The target is a Next to BRCA1 central domain-containing protein from Caloramator quimbayensis, possibly just one domain of it. The site takes in its N-terminal stretch from the first residue to the tenth, a segment that runs from a strand into a loop, and a further patch nearby.

Target sequence: MSKLSQYNALINSDINEIIMHPNEINKIKIKVRNTGTMTWIPQKEKSINISYHILDRNGKTILRDGERTGLPYAIRTGEEALIDMKLKSPDTEGSYKIEIDMVHEGVTWFEQKGSKTLIINLEVKK

The binder is a nanobody, starting from: QVQLVETGGGLVQPGGSLRLSCTASGFTSSDDFMTWYRQAPGKQRELVAVIFIKEDIINYTDSVRGRFTISRDNTKNMVYLQMNSLKPEDTAVYYCNVGTTRSWGQGTQVTVSS

Modelled complex:
């Protein structure tokens, strides 16, 4: 069965766990590859950005719309970029999961079209 | 240097089928995906199908979804495009490509006409 989506991405990182203070802003290196059929073009109305959801340790979404990070250049099918993704930690200590995805602003998250996300564990503590 | 040879085009009636073949040589291991494009007269070249070899990911442009199938040989030097239920709007010169190379072959003409 062929996979059929203009919205598709491979999202990878060398990091599988992050430790942050509450309300801290950090940047993490994420590699993305365009595996769909649509070129990702930055800085237009309805831009394509990398972002994330924050989930609790049970997988329940506690923040749907994480910080947005724009693309450094247009990414055609098959091309990739290394992105310093902005991440803001929750204000409450605890164990969380960060579900990283691409988003076409005002249109769709890529996961809603069948694209796999990247999950990284986040520990928030003082 | 990448060399690309497309074959299998021809004249076919609407609803017919064709199988295009592409032989690629001179590419490197960094060229890990293969594509088919097409260009109709007076239009820009458009991506039709892509296959990512290592990830085994296949994607199509919406206008051909469910009708066209991209596949590859076990040798990894050949890629195919099976085109079924052909429509007049599929009339174009079809090109294959390997990775992000800017080299193009001669292409193969597909004409769908009653």
């Amino acid at each position: 069965m062929s996979k059929l989506s203009q919205y598709n991405a491979l999202i990878n990182s060398d990091i599988n766990e992050i430790i942050m203070h509450p309300n801290e802003i950090n940047k993490i290196k994420i590699k993305v590859r365009n595996t769909g059929t649509m070129t990702w073009i930055p800085q237009k109305e309805k831009s394509i950005n990398i972002s994330y959801h924050i989930l609790d340790r049970n997988g329940k979404t506690i923040l749907r719309d994480g910080e947005r990070t724009g693309l450094p250049y247009a990414i055609r099918t098959g091309e990739e970029a290394l992105i310093d993704m902005k991440l803001k930690s929750p204000d409450t200590e605890g164990s969380y999961k960060i579900e990283i995805d691409m988003v076409h602003e005002g249109v769709t998250w890529f996961e809603q079209k069948g694209s796999k996300t990247l999950i990284i564990n986040l520990e928030v503590k003082k | 240097q990448v060399q690309l040879v497309e074959t299998g085009g021809g004249l076919v009636q609407p609803g017919g089928s064709l199988r295009l073949s592409c032989t690629a040589s001179g590419f490197t291991s960094s060229d890990d995906f293969m594509t088919w494009y097409r260009q109709a007269p007076g239009k820009q070249r458009e991506l039709v199908a892509v296959i990512f070899i290592k990830e085994d990911i296949i994607n199509y442009t919406d206008s051909v979804r469910g009708r066209f199938t991209i596949s590859r040989d076990n040798t990894k030097n050949m890629v195919y495009l099976q085109m079924n239920s052909l429509k007049p709007e599929d009339t174009a010169v079809y090109y294959c490509n390997v990775g992000t190379t800017r080299s193009w072959g001669q292409g193969t003409q597909v004409t769908v006409s009653s």

Residues are numbered sequentially along each chain, without an antibody numbering scheme. All structures and rankings here are computed predictions, and none comes from an experiment. Each trial makes replacements in the best binder so far, the incumbent, and is compared with it.

## Trial 1: position 102

What does Arg102Tyr do in CDR3? The variant ranks higher and becomes the incumbent. Binder Arg102 sits close to the target's Arg76, pairing like charges. Tyrosine instead packs against Arg76 and hydrogen-bonds to both it and target Glu79, while binder Asn59 gains contact with target Asn8. Trading repulsion for a neutral, hydrogen-bonding ring probably explains the gain.

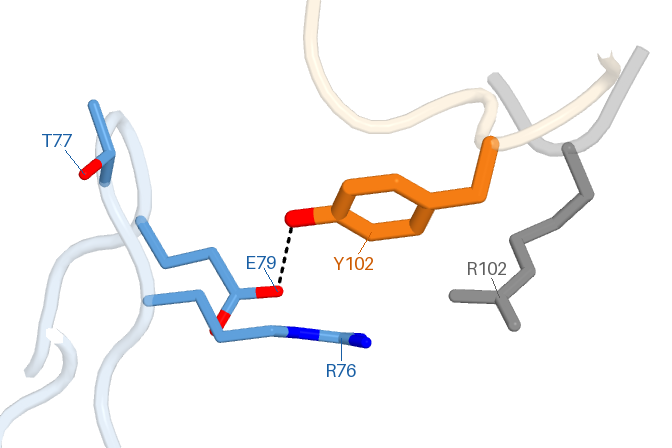
Arg102Tyr beside target Arg76, Thr77 and Glu79, with the old side chain gray, the new one orange and target residues blue. Throughout, dashed lines are the polar contacts of just the one model drawn; the text follows the consensus of the predictions, so the two can differ.

## Trial 2: positions 50, 57 and 100

How does Val50Tyr/Ile57Thr/Thr100Ser fare? It ranks far lower, with no reliable binding pose. In the incumbent's CDR2, Val50 rests against target Thr77 and Ile57 against target Leu10 and Thr35, whereas Thr100 in CDR3 only grazes target Glu79. Tyrosine may crowd the first contact and threonine weaken the second, but their effects cannot be separated.

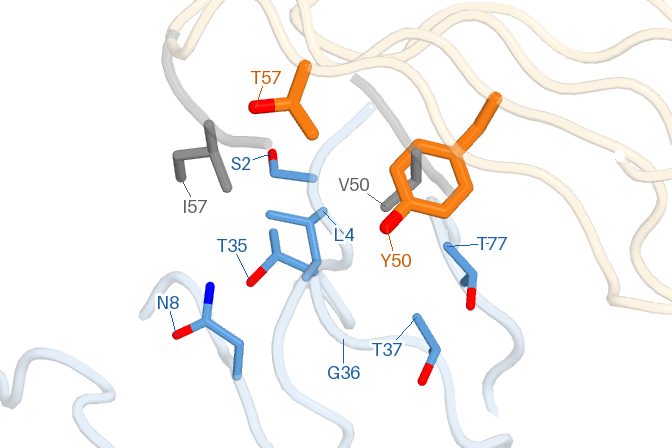
Val50Tyr and Ile57Thr near target Leu4, Thr35 and Thr77.

## Trial 3: position 55

What follows from Glu55Asp in CDR2? The design falls far down the ranking, and its placement on the target becomes uncertain. Binder Glu55 forms a salt bridge with target Arg33 and lies against target Leu10. Aspartate keeps the charge but is a methylene shorter, so reach seems to matter here.

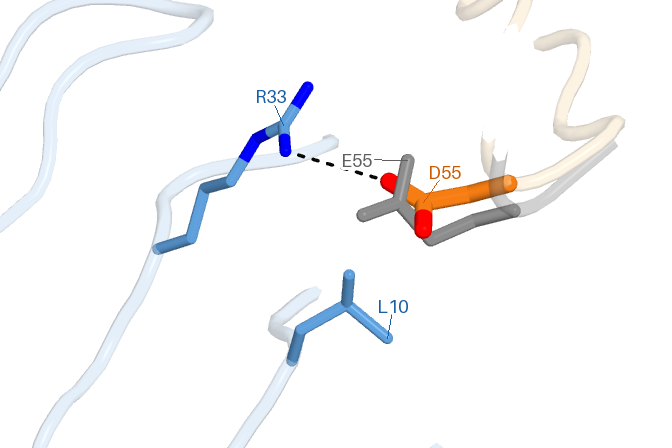
Glu55Asp with target Leu10 and Arg33.

## Trial 4: positions 32, 33 and 59

Where does Asp32Asn/Phe33Trp/Asn59Asp rank? Far lower, without a dependable pose. In CDR1, asparagine removes the charge behind Asp32's salt bridge to target Arg33, and tryptophan enlarges the ring lying on target Thr77 and Gly78. In CDR2, aspartate brings a charge to where Asn59 hydrogen-bonds to the backbone of target Thr35. Any of these could be responsible.

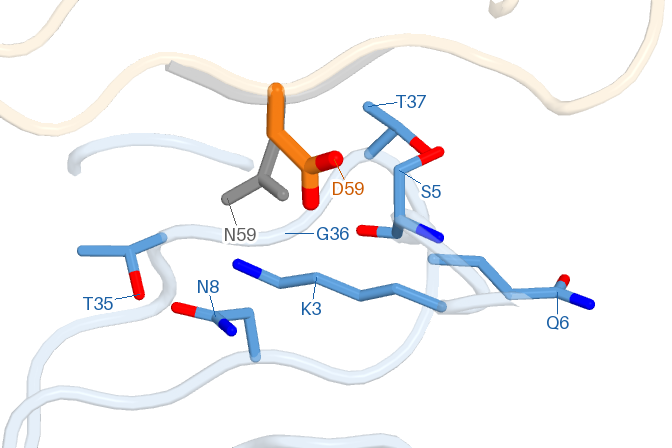
Asn59Asp overlaid on the incumbent's pose, near target Asn8, Thr35 and Gly36.

## Trial 5: positions 29, 59 and 100

What comes of Ser29Phe/Asn59Ser/Thr100Asn? This variant ranks far higher, and all three replacements are carried forward. Binder position 29, in CDR1, makes no lasting contact before or after, and position 100 still only brushes the target. Ser59 keeps the hydrogen bond to the backbone of target Thr35, and packs against target Leu4 and Gly36 in place of Asn8.

Binder Tyr60 also gains a backbone-to-backbone hydrogen bond with target Gln6, though Tyr102 loses its bond to target Glu79. A smaller residue at 59 may let the chains draw closer, but this trial alone cannot assign the credit.

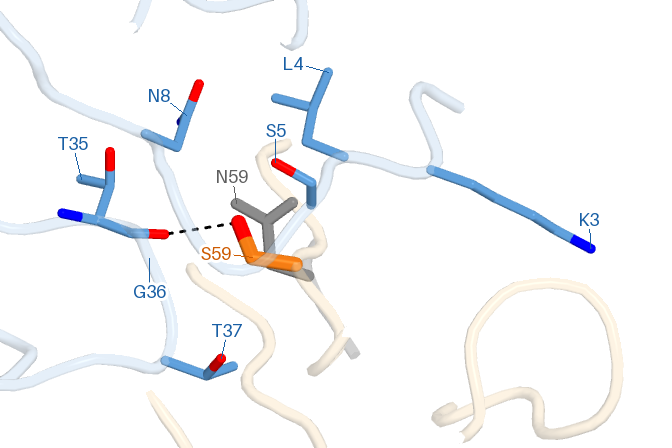
Asn59Ser among target Leu4, Asn8, Thr35 and Gly36.

## Trial 6: position 33

How does Phe33Gln compare? It ranks far lower, and no convincing complex is predicted. The binder's Phe33 covers target Thr77 and Gly78. Glycine has no side chain, leaving backbone on which a flat ring can lie, and flexible, polar glutamine is probably a poor substitute.

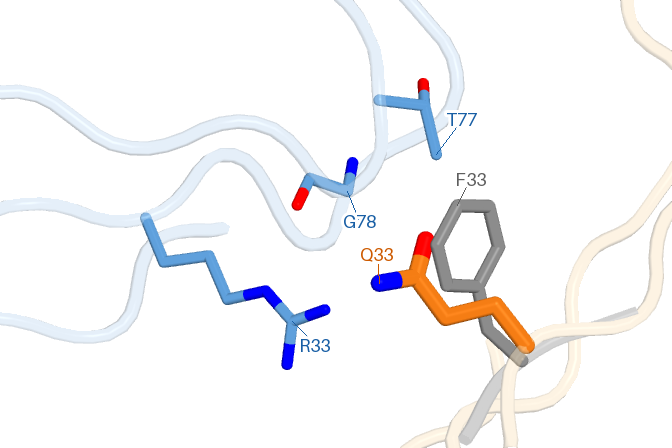
Phe33Gln overlaid on the incumbent's pose, with target Arg33, Thr77 and Gly78.

## Trial 7: position 58

What is the effect of Ile58Tyr in CDR2? The design ranks higher and takes over as incumbent. Like isoleucine, tyrosine packs against target Met1 and forms a backbone-to-backbone hydrogen bond with target Leu4. The new contacts lie elsewhere, as binder framework residue Thr69 now touches and hydrogen-bonds to target Lys3. The target's N-terminus may settle better along the binder, though the contacts at 58 do not show why.

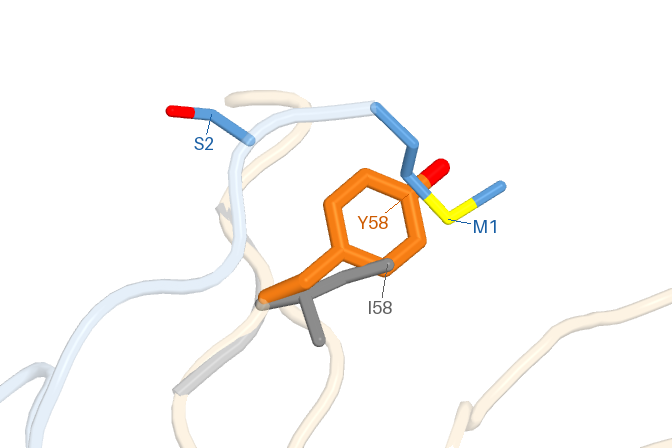
Ile58Tyr next to target Met1 and Ser2.

## Trial 8: position 59

What happens with Ser59Tyr? The ranking drops far lower, and the pose is no longer trustworthy. Binder Ser59 sits against target Leu4 and Gly36 while bonding to the backbone of Thr35. Tyrosine also has a hydroxyl, but carries it beyond a ring that is probably too large for this space.

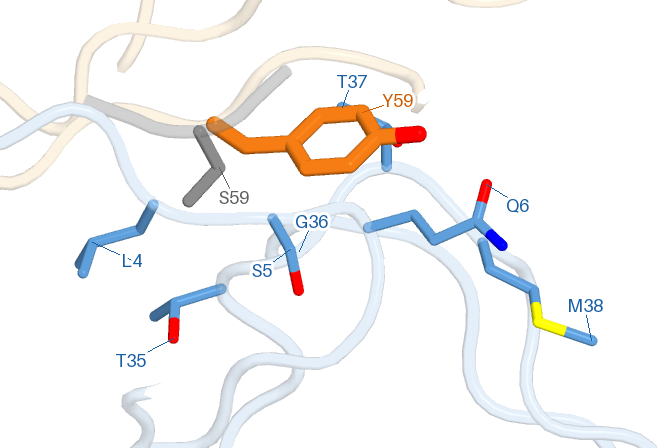
Ser59Tyr overlaid on the incumbent's pose, near target Leu4, Thr35 and Gly36.

## Trial 9: position 59

And Ser59Asn, which restores the starting residue? It ranks lower. Asparagine hydrogen-bonds to the backbone of target Ser5 and Thr35 and packs against Leu4 and Thr37, and binder Arg65 gains a bond to the backbone of target Leu4. However, binder Tyr58 loses its contacts with target Met1 and Leu4, and binder Phe52 comes away from target Thr77.

The larger side chain seems to satisfy itself at its neighbours' expense. This isolates an advantage for serine and suggests that it contributed to the gain in trial 5.

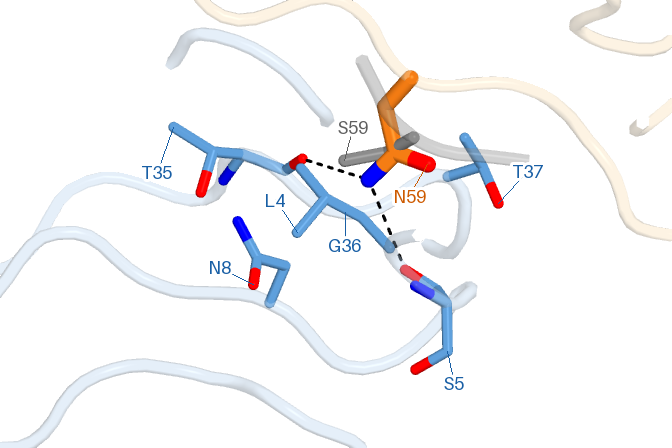
Ser59Asn with target Leu4, Ser5, Thr35 and Thr37.

## Trial 10: position 59

Where does Ser59Gly land? Far lower, with no well-defined pose. Glycine gives up the side chain that nestles by target Leu4, Thr35 and Gly36, and it makes the binder's backbone more flexible. Smallness is evidently not enough, and the position appears to want a compact polar group.

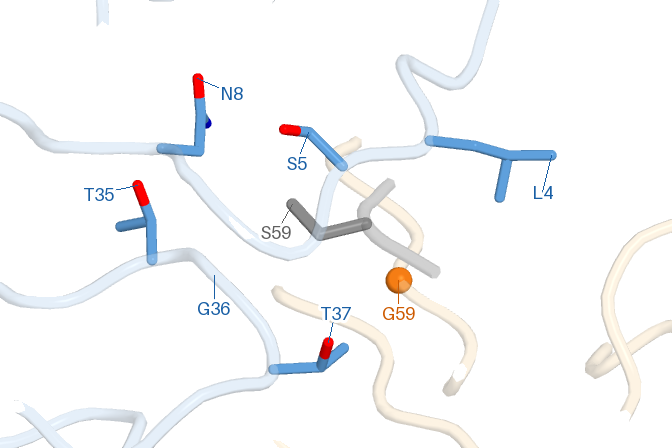
Ser59Gly near target Leu4, Thr35 and Gly36.

## Trial 11: position 58

What does Tyr58Glu change? The ranking stays about level, so the incumbent keeps Tyr58. Glutamate preserves both the packing against target Met1 and the backbone bond to target Leu4. That bond uses no side-chain atoms, which may be why a ring can give way to a charge so easily.

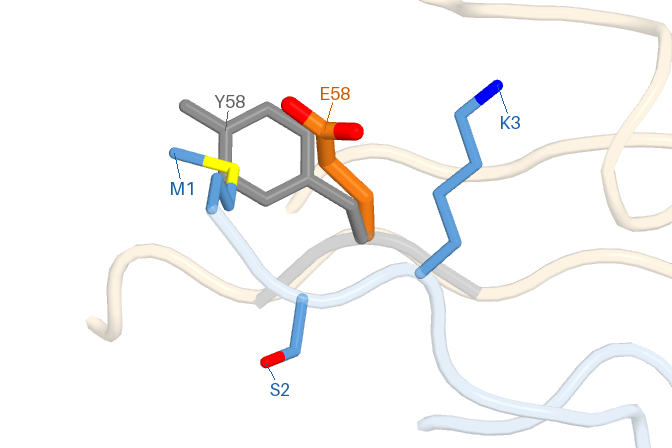
Tyr58Glu beside target Met1, Ser2 and Lys3.

## Trial 12: positions 33, 52 and 57

How does Phe33Leu/Phe52Leu/Ile57Leu perform? It ranks far lower and cannot be placed reliably. In the incumbent, Phe33 covers target Gly78, Phe52 in CDR2 spans target Arg33, Thr35, Thr77 and Gly78, and Ile57 meets target Leu10 and Thr35. All three positions stay hydrophobic, so shape probably matters, though no single replacement can be blamed.

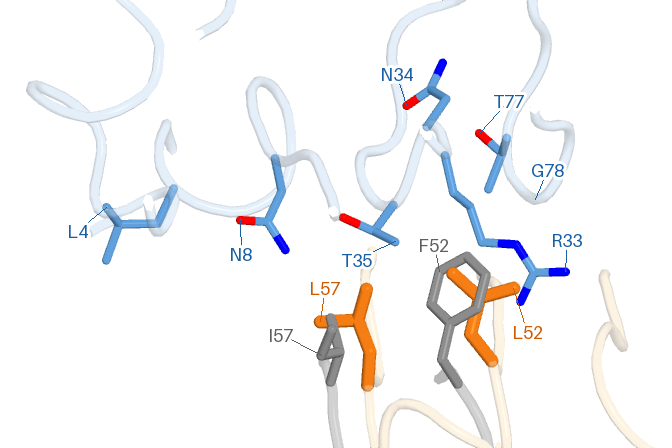
Phe52Leu and Ile57Leu near target Arg33, Thr35, Thr77 and Gly78.

## Trial 13: positions 52, 55 and 59

What results from Phe52His/Glu55Met/Ser59Lys? The variant ranks far lower and lacks a credible pose. Histidine puts a smaller, more polar ring at the middle of the interface, methionine cannot form the salt bridge to target Arg33, and lysine brings a long, charged chain to serine's place by target Gly36. Each is a plausible cause.

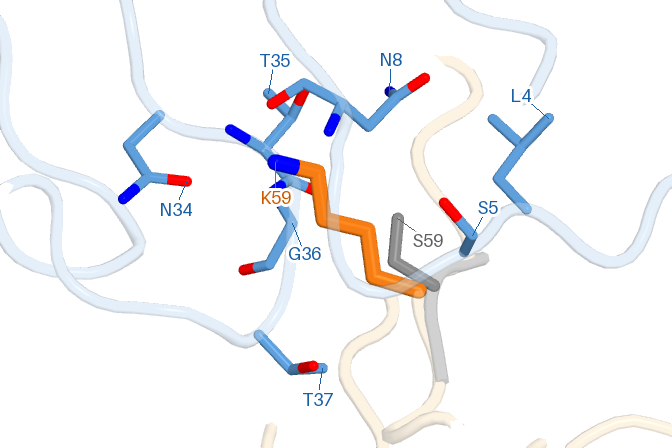
Ser59Lys overlaid on the incumbent's pose, with target Leu4, Asn34, Thr35 and Gly36.

## Trial 14: position 58

How does Tyr58Leu rank? About the same, and Tyr58 stays. Leucine likewise touches target Met1 and keeps the backbone bond to target Leu4. Since tyrosine, glutamate and leucine rank alike, the gain in trial 7 is unlikely to come from the ring. It may come from removing isoleucine, the only one of them that branches right next to the backbone.

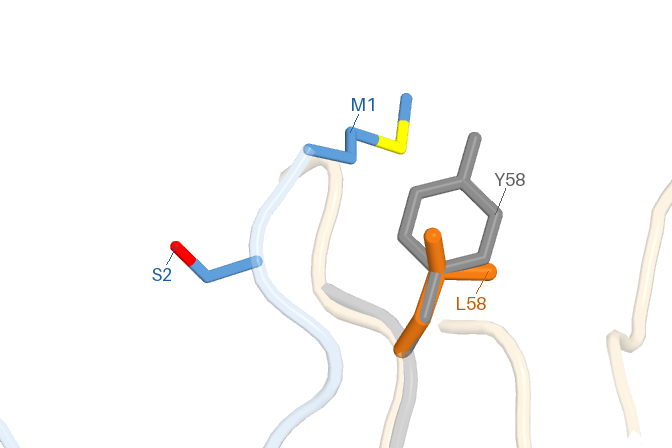
Tyr58Leu next to target Met1 and Ser2.

## Trial 15: positions 33, 52 and 58

What about Phe33Leu/Phe52Pro/Tyr58Trp? It ranks far lower, leaving the binding pose in doubt. The binder loses both rings that cover target Gly78, and proline also constrains the CDR2 backbone. Given the tolerance seen at 58, the phenylalanine replacements are likelier causes than the tryptophan, although none is isolated.

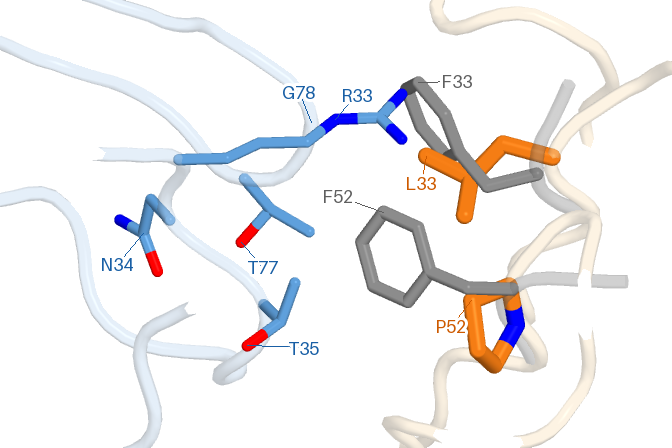
Phe52Pro and Phe33Leu overlaid on the incumbent's pose, near target Arg33, Thr35, Thr77 and Gly78.

## Trial 16: position 59

What does Ser59Lys do alone? It ranks far lower, with no settled pose. Lysine is probably too long for the space by target Leu4 and Gly36, where its charge would also be hard to accommodate. This replacement could account for trial 13 by itself, so that trial says little about His52 or Met55.

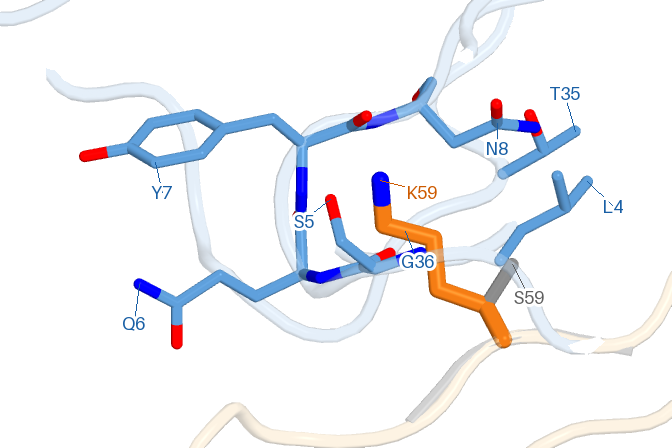
Ser59Lys overlaid on the incumbent's pose, among target Leu4, Ser5, Asn8 and Gly36.

## Trial 17: position 57

How does Ile57Val turn out? The design ranks lower, and the incumbent stands. Binder Ile57 packs against target Leu10 and Thr35, while valine loses Leu10 and only skims target Leu4, Asn8 and Thr35. With one carbon fewer, it appears to leave this patch underfilled.

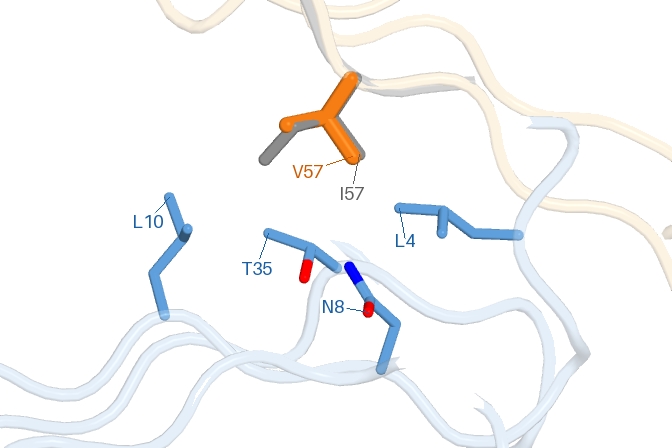
Ile57Val with target Leu4, Asn8, Leu10 and Thr35.

## The resulting design

The best design overall comes from trial 7 and carries Ser29Phe/Ile58Tyr/Asn59Ser/Thr100Asn/Arg102Tyr. It ranks far higher than the start, and its interface is predicted with confidence.

Its sequence is: QVQLVETGGGLVQPGGSLRLSCTASGFTFSDDFMTWYRQAPGKQRELVAVIFIKEDIYSYTDSVRGRFTISRDNTKNMVYLQMNSLKPEDTAVYYCNVGNTYSWGQGTQVTVSS

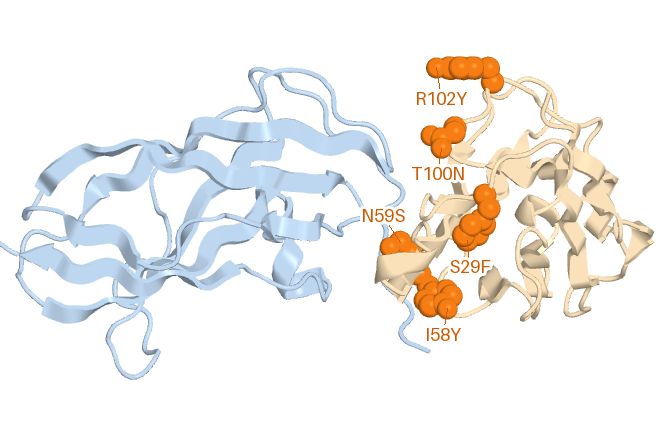
The whole final complex, with the target pale blue, the binder pale orange and side chains that differ from the start as orange spheres.

## What this target wants

The predictions favor an interface centred on CDR2, with help from CDR1 and the framework. Target Arg33 is met by the binder's Asp32 and Glu55, and 55 needs glutamate's length as well as its charge. The surface around target Thr77 and Gly78 suits flat rings at binder positions 33 and 52, supported by Val50 and framework Leu47. Only Phe33 among these is tested alone. At 57, isoleucine is preferred to valine for reaching target Leu10.

Binder position 59 favors serine, small and polar, against the backbone of target Thr35. Asparagine ranks lower there, and glycine, tyrosine and lysine far lower. The target's N-terminal stretch is held by backbone bonds from binder positions 58 and 60, with further contacts from Thr61, Arg65, Phe68 and Thr69. Position 58 accepts tyrosine, leucine or glutamate, while isoleucine does less well.

The predictions argue against arginine at binder position 102 near target Arg76, shorter side chains at 55 or 57, glutamine in place of the ring at 33, and either bulk or a missing side chain at 59.